Changing a nanobody against a HIT domain-containing protein

The target is a HIT domain-containing protein from the Terrabacteria group, and the sequence used may be a single domain of it. The binder is a 121-residue nanobody, numbered sequentially rather than by an antibody scheme. Nothing here is measured: every structure and outcome is a prediction.

Target sequence: MDIFCKIINNEIPSYTIYEDEIVKVFLDVNPNHIGHTLIVPKKHYQDFFDIDEEALHHILKVAKEIAALLKERLNYDGISLCENNGLGQEVKHFHLHLIPKYNNEEKLSLEEVYNKLK

Starting nanobody: QVQLVESGGGLVQAGGSLRLSCAASGFTFDNLIFRWYRQAPGKEREWVAAILSNSTPAYYADSVKGRFTISRDNAKNTVYLQMNSLKPEDTAVYYCNVILYGPGLLLEDYWGQGTQVTVSA

Computed backbone of the complex, before any changes:
Amino acid sequence: MDIFCKIINNEIPSYTIYEDEIVKVFLDVNPNHIGHTLIVPKKHYQDFFDIDEEALHHILKVAKEIAALLKERLNYDGISLCENNGLGQEVKHFHLHLIPKYNNEEKLSLEEVYNKLK
Amino acid sequence: QVQLVESGGGLVQAGGSLRLSCAASGFTFDNLIFRWYRQAPGKEREWVAAILSNSTPAYYADSVKGRFTISRDNAKNTVYLQMNSLKPEDTAVYYCNVILYGPGLLLEDYWGQGTQVTVSA
């Protein structure tokens, strides 16, 4: 049972901003930029090559909605979507990163970012 | 130099209440996740409750939902577990746990020594 499984079952709480039957969406605790968000399927898929297309489609649909929320509440200047496989994947559980980018980034704590998004 | 000290355990009759405390020291208290676990004799340690901050929801195992409440007092560096409507099956050693979030996903677990709760019929 990996750390994302524990977050999904609430044994490890997270700054969760969205959840449904398929995914849990929460803030990265070591963000590259404010609002760095993870979209994680509740079913365990190891990586991009393991995940089925229906789950991937749902994740990308959610990603569009979350990116819109991040824009509305944090007013980013750009956003990157990435998913690491092999080298660079620290947790062997599929997760999509949404990484906002700013020309002039405010200094906000995770709690402050969460309060803007919830 | 991290220290977690549980207190408030004891013997109580079924239907009664106890409030457990966990005093935490040696942390900066940012990015701390507090959890309660319990271990009954001959059983594996099981998760009971968790809290990240006062602005996020608290979470509970199904077996204690509606009866137990976790809370934190940041001014006193203390986490509580209010246990109501206690049942003999709640008899266990209760452990306070803290997870430190660090760079990347470098999580460090810290455990208290535990406090005994005994619920008599």

In the starting model, binder residues I33, A50, L52 and Y59 gather around target P13. Binder R35 hydrogen bonds to the backbone of target E11, and framework W47 lies against target N10 and E11. In CDR2, S53 and S55 hydrogen bond to target E111, while T56 rests on target Y15 and Y114. In CDR3, I99, Y101 and L107 meet target I12, V29 and I3, respectively. Each candidate is one change to the binder, made on the best design so far and compared with it.

S55P seems, by prediction, to hurt binding badly. This CDR2 serine hydrogen bonds to target E111 and, through its backbone, to target K118. With proline, the model cannot place the nanobody reliably. Proline has no hydroxyl or backbone NH and restricts the loop's shape, any of which could matter. S55 stays.

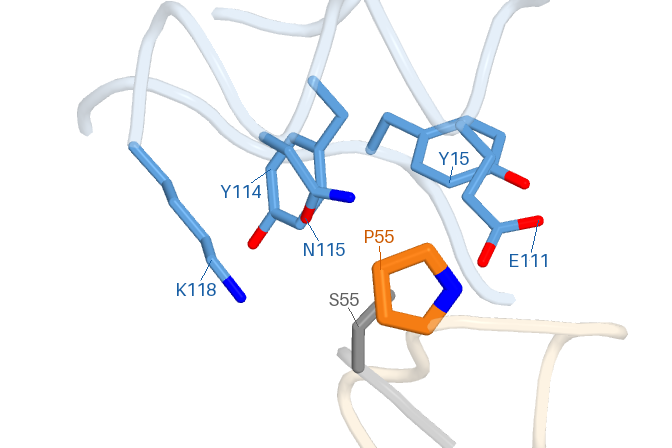
S55P near target E111, Y114 and K118, with the old side chain in gray, the new one in orange and target residues in blue. Here and below, any dashes link polar atoms that lie close in one sampled model; the text follows the consensus of the predictions, so the two can differ.

If we introduce N54K, predicted binding holds about steady. This CDR2 asparagine has no consistent contact with the target. The lysine only grazes target E111, and binder S55 gains a hydrogen bond to target N115. Opposite charges come close without an evident benefit, and the starting design remains the best so far.

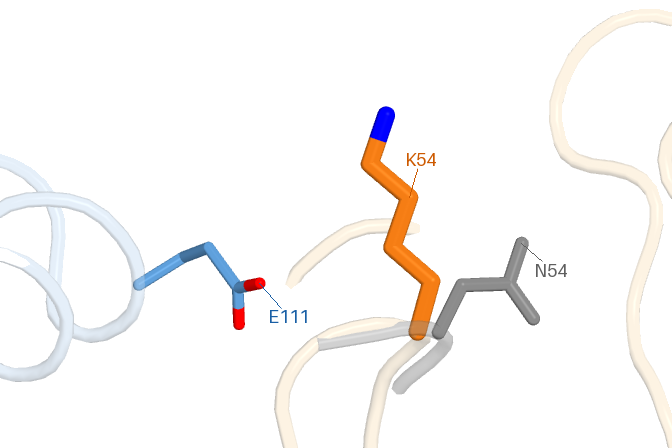
N54K beside target E111.

The computed effect of Y101R on binding is roughly neutral. Tyrosine and arginine both lie against target V29 from this CDR3 position. The carbon stretch of arginine can probably stand in for the ring, so the aromatic group appears to offer nothing special. The change is not kept.

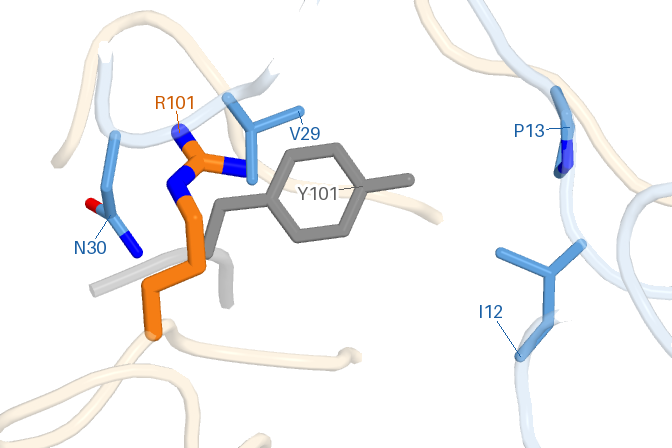
Y101R with target I12, P13, V29 and N30.

Y59P looks very damaging to modelled binding. The tyrosine, at the end of CDR2, covers target N10 and P13, and the proline variant has no dependable binding position. Losing a broad ring and putting proline into a strand are both plausible causes. Y59 stays.

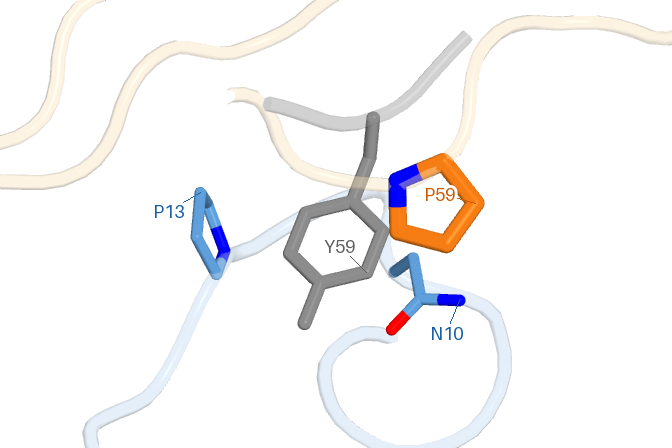
Y59P, with the variant laid onto the earlier design's pose, near target N10 and P13.

With G102L, we see tighter predicted binding. The CDR3 glycine only brushes target N30, whereas the leucine makes a backbone hydrogen bond to it. Since the new bond comes from the main chain, the likely benefit is a less flexible loop that settles into a bonding shape. G102L is carried forward into a new best design so far.

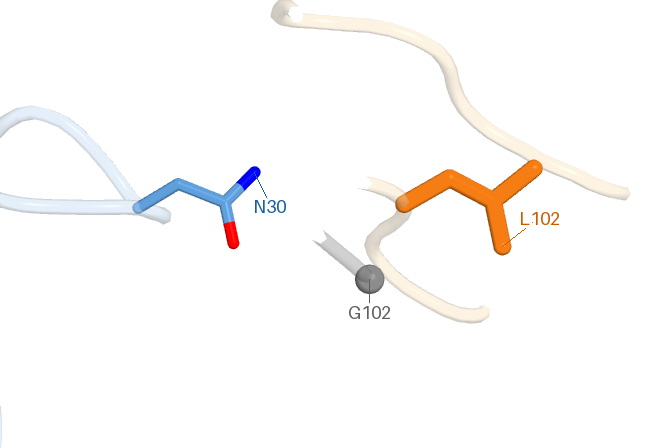
G102L beside target N30.

The predicted effect of Y101I is positive. Where tyrosine meets only target V29, isoleucine packs against both I3 and V29 and adds a backbone hydrogen bond to target N30. Binder P103 also comes to rest on N30. A compact, branched side chain seems to fit this hydrophobic spot better than tyrosine or arginine, letting the loop draw closer. The best design so far now carries G102L+Y101I.

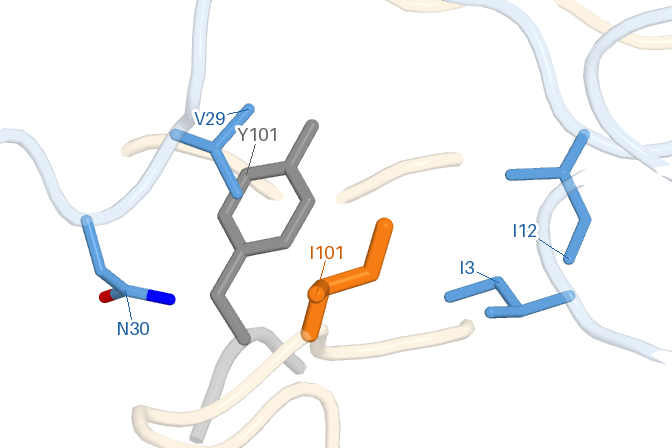
Y101I among target I3, I12, V29 and N30.

I101L appears to hurt binding in the model. Leucine keeps the contact with target V29 but loses both target I3 and the backbone bond to N30. The two side chains are isomers, so the difference points to shape: isoleucine branches right beside the backbone, which may set both the packing and the local conformation. I101 stays.

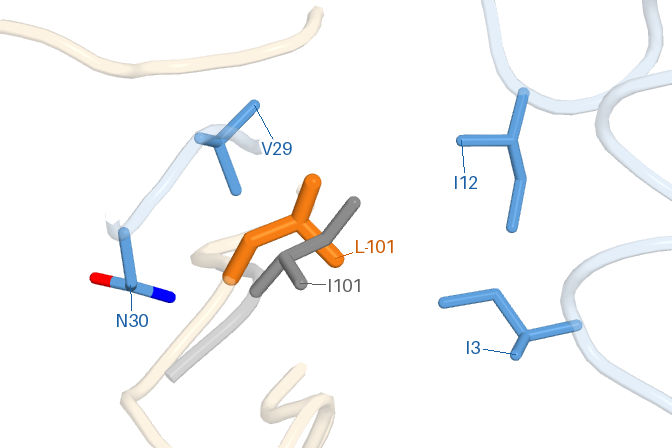
I101L among target I3, I12, V29 and N30.

If we introduce I33L, expected binding is far looser. This CDR1 isoleucine sits on target P13, and with leucine no convincing complex emerges. Several binder residues crowd around that proline, so there may be little room to move a branch, though there are no new contacts to confirm this. I33 stays.

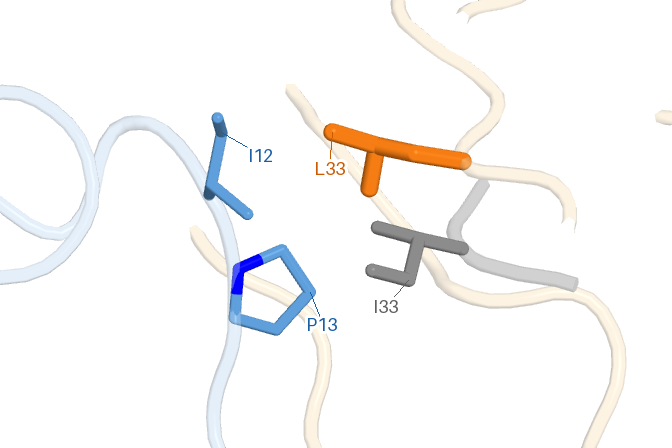
I33L near target I12 and P13.

The effect of S53Q on predicted binding is negative. The CDR2 serine hydrogen bonds to target E111. Glutamine merely lies against E111 and bonds to target Y15 instead, while binder S55 loses a contact it has with target Y114 in the best design so far. The longer side chain probably holds the loop off this helix. S53 stays.

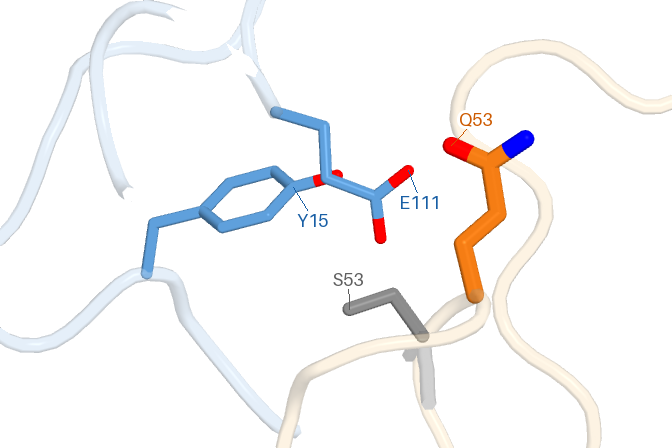
S53Q with target Y15 and E111.

R35L seems to hurt modelled binding severely. The CDR1 arginine reaches the backbone of target E11 with a hydrogen bond, which a leucine side chain cannot make. The variant's placement on the target becomes uncertain, suggesting that this polar link helps locate the nanobody. The arginine is retained.

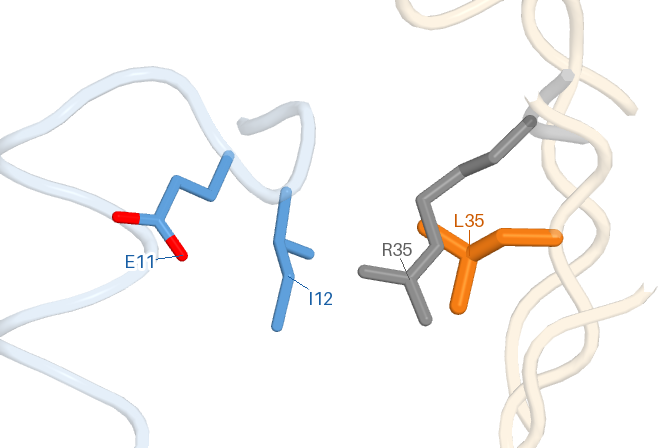
R35L near target E11 and I12.

With P103E, predicted binding is much weaker. The CDR3 proline rests on target N30, and the glutamate variant yields no trustworthy arrangement. The change removes a backbone constraint and brings a negative charge near target E90, and this candidate cannot separate the two effects. P103 stays.

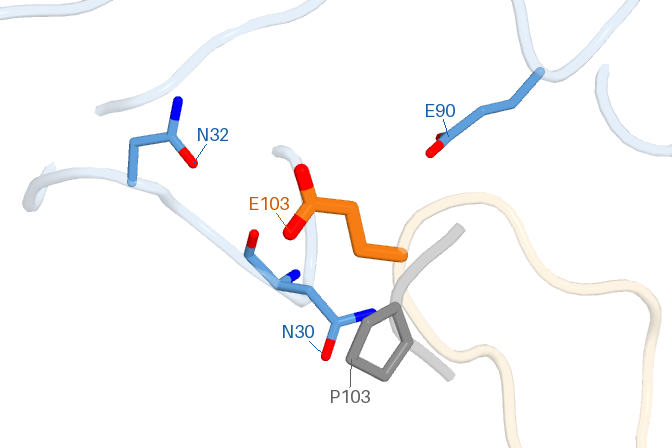
P103E, with the variant laid onto the earlier design's pose, near target N30, N32 and E90.

The computed effect of P103G is strongly negative. Glycine only skims target N30 and E90, and the rest of the loop shifts. Binder L102 gains packing on N30 and L105 moves onto E90, but L105 leaves target F4 and V91, and binder L107 leaves target I3. Since uncharged glycine fares badly just as glutamate does, proline's stiffness probably holds L105 and L107 on their hydrophobic partners. The change is dropped.

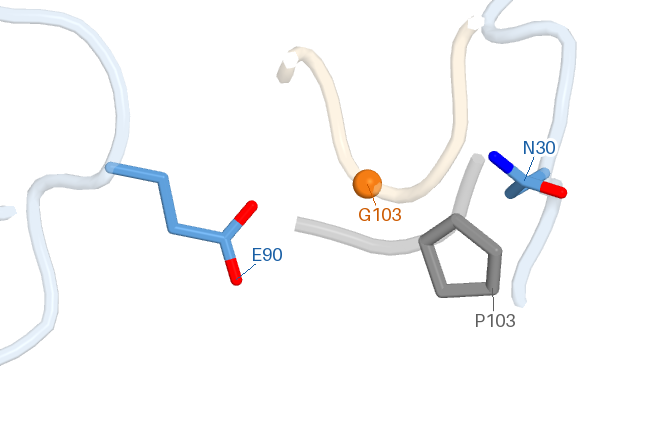
P103G with target N30 and E90.

G104P looks unfavorable for predicted binding. This CDR3 glycine just touches target E90, and proline makes no lasting contact. So small a loss explains little. The turn may need backbone angles that glycine allows and proline does not. G104 stays.

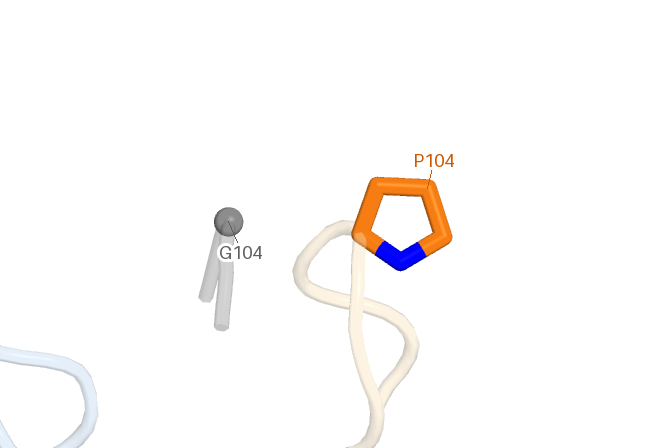
G104P, with the old binder laid onto the new pose and no target residue close enough to be drawn.

If we introduce T56D, the model gives far looser binding. The CDR2 threonine packs against target Y15 and Y114, and aspartate holds neither. Binder S53 also loses its bond to target E111, and S55 its contact with Y114. A carboxylate is a poor partner for these aromatic rings and may be repelled by E111. T56 stays.

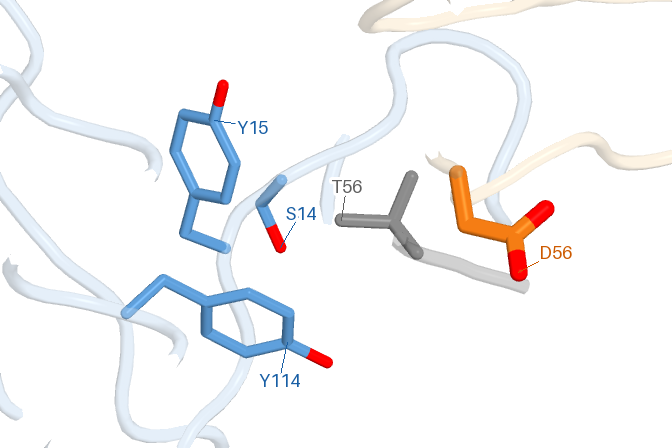
T56D with target S14, Y15 and Y114.

The effect of T56Q on expected binding is negative, though less so than that of aspartate. Glutamine keeps only a glancing contact with target Y15, and binder S55 again loses target Y114. Charge therefore cannot be the whole explanation at this position. Threonine's short, branched shape and methyl group seem to suit the two tyrosines, and it is retained.

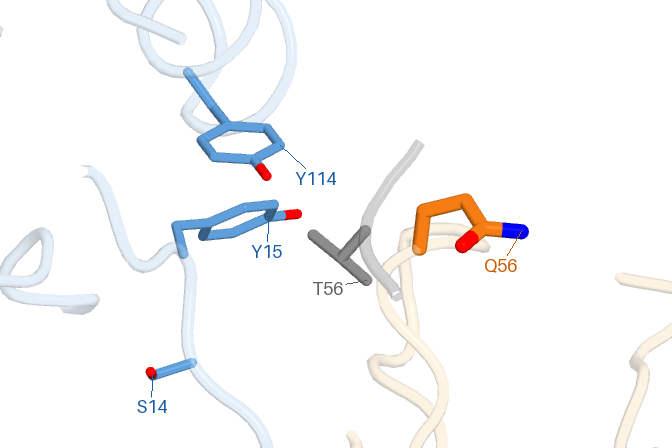
T56Q with target S14, Y15 and Y114.

R35E is predicted to do binding serious harm. The bond to the backbone of target E11 disappears, leaving faint contacts with E11 and P13. Binder W47 loses E11 as well, and S53 loses its bond to target E111. Repulsion from E11 may contribute, but neutral leucine also fares badly, so the shared cause is probably the loss of a long, positive hydrogen bond donor. R35 stays.

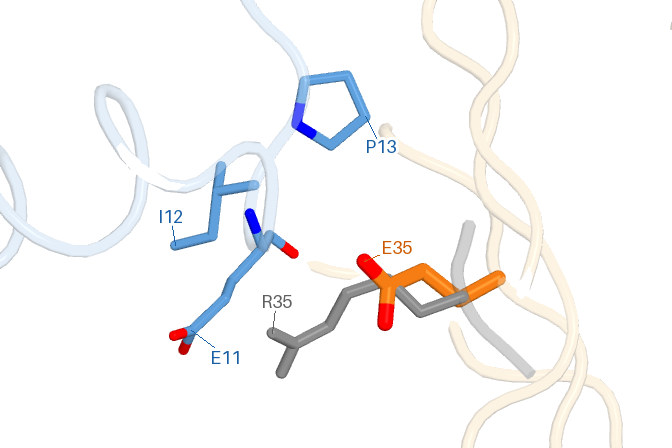
R35E with target E11, I12 and P13.

With I99N, predicted binding falls sharply. This CDR3 isoleucine packs against target I12, and the asparagine variant cannot be positioned with any certainty. A polar amide facing a hydrocarbon side chain would give up water without finding a bonding partner, which may explain the result. I99 stays.

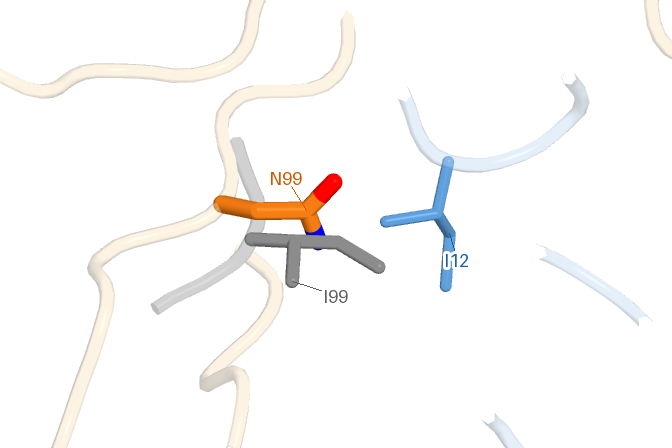
I99N beside target I12.

The computed effect of N54K, now on the G102L+Y101I background, is positive. Neither asparagine nor lysine holds a steady target contact, but binder N31 in CDR1 gains a hydrogen bond to target Y15. The contacts do not show why this change helps here when it was neutral on the starting design. A small loop adjustment or longer-range attraction to target E111 is possible. N54K is carried forward.

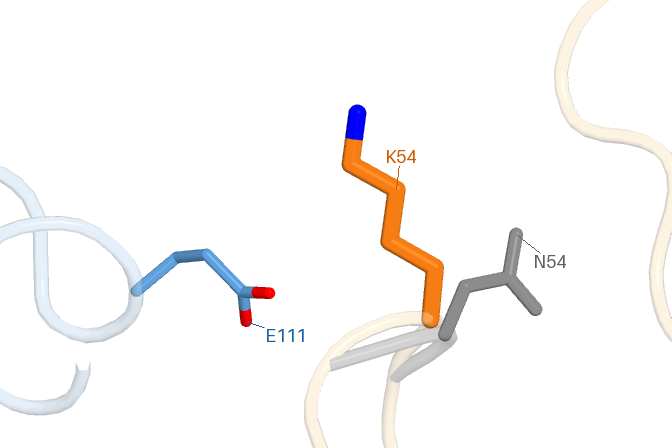
N54K on the G102L+Y101I background, near target E111.

The best design overall is N54K+Y101I+G102L. It is predicted to bind far better than the starting design, and its interface is modelled with confidence.

Final nanobody: QVQLVESGGGLVQAGGSLRLSCAASGFTFDNLIFRWYRQAPGKEREWVAAILSKSTPAYYADSVKGRFTISRDNAKNTVYLQMNSLKPEDTAVYYCNVILILPGLLLEDYWGQGTQVTVSA

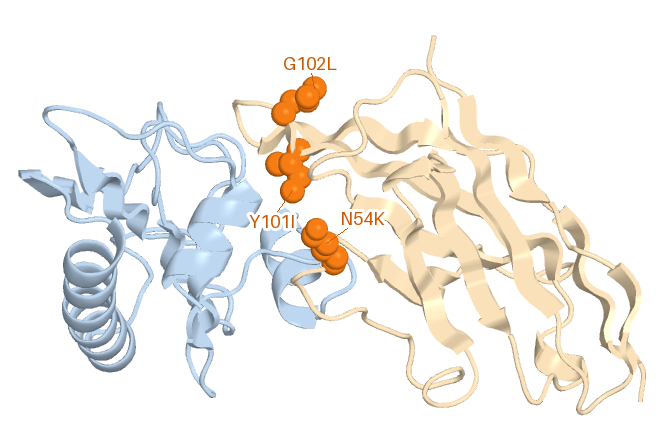
The whole final complex, with the target in pale blue, the binder in pale orange and the side chains that differ from the start as orange spheres.

The predictions favor a binder that surrounds target P13, here with I33, A50, L52 and Y59, and covers target I12 with a hydrophobic side chain such as I99. Around target E11 they favor keeping arginine at binder 35 over leucine or glutamate, although in the final model it is framework Y37 that hydrogen bonds to E11, with W47 packed alongside. Facing target E111, Y15 and Y114, they favor small hydroxyl side chains: serine at binder 53 and 55 and threonine at 56. Lysine at 54 helps only on the improved CDR3 background, and apparently indirectly.

In CDR3, the predictions favor isoleucine at 101 against target I3 and V29, and leucine over glycine at 102, with both backbones bonding to target N30. They also favor proline at 103 and glycine at 104, in a loop that lays L105 on target F4 and V91 and L107 on target I3. The changes to avoid are leucine in place of isoleucine at 33 or 101, glutamine at 53 or 56, an amide at 99, acidic side chains at 35, 56 or 103, glycine at 103, and proline at 55, 59 or 104.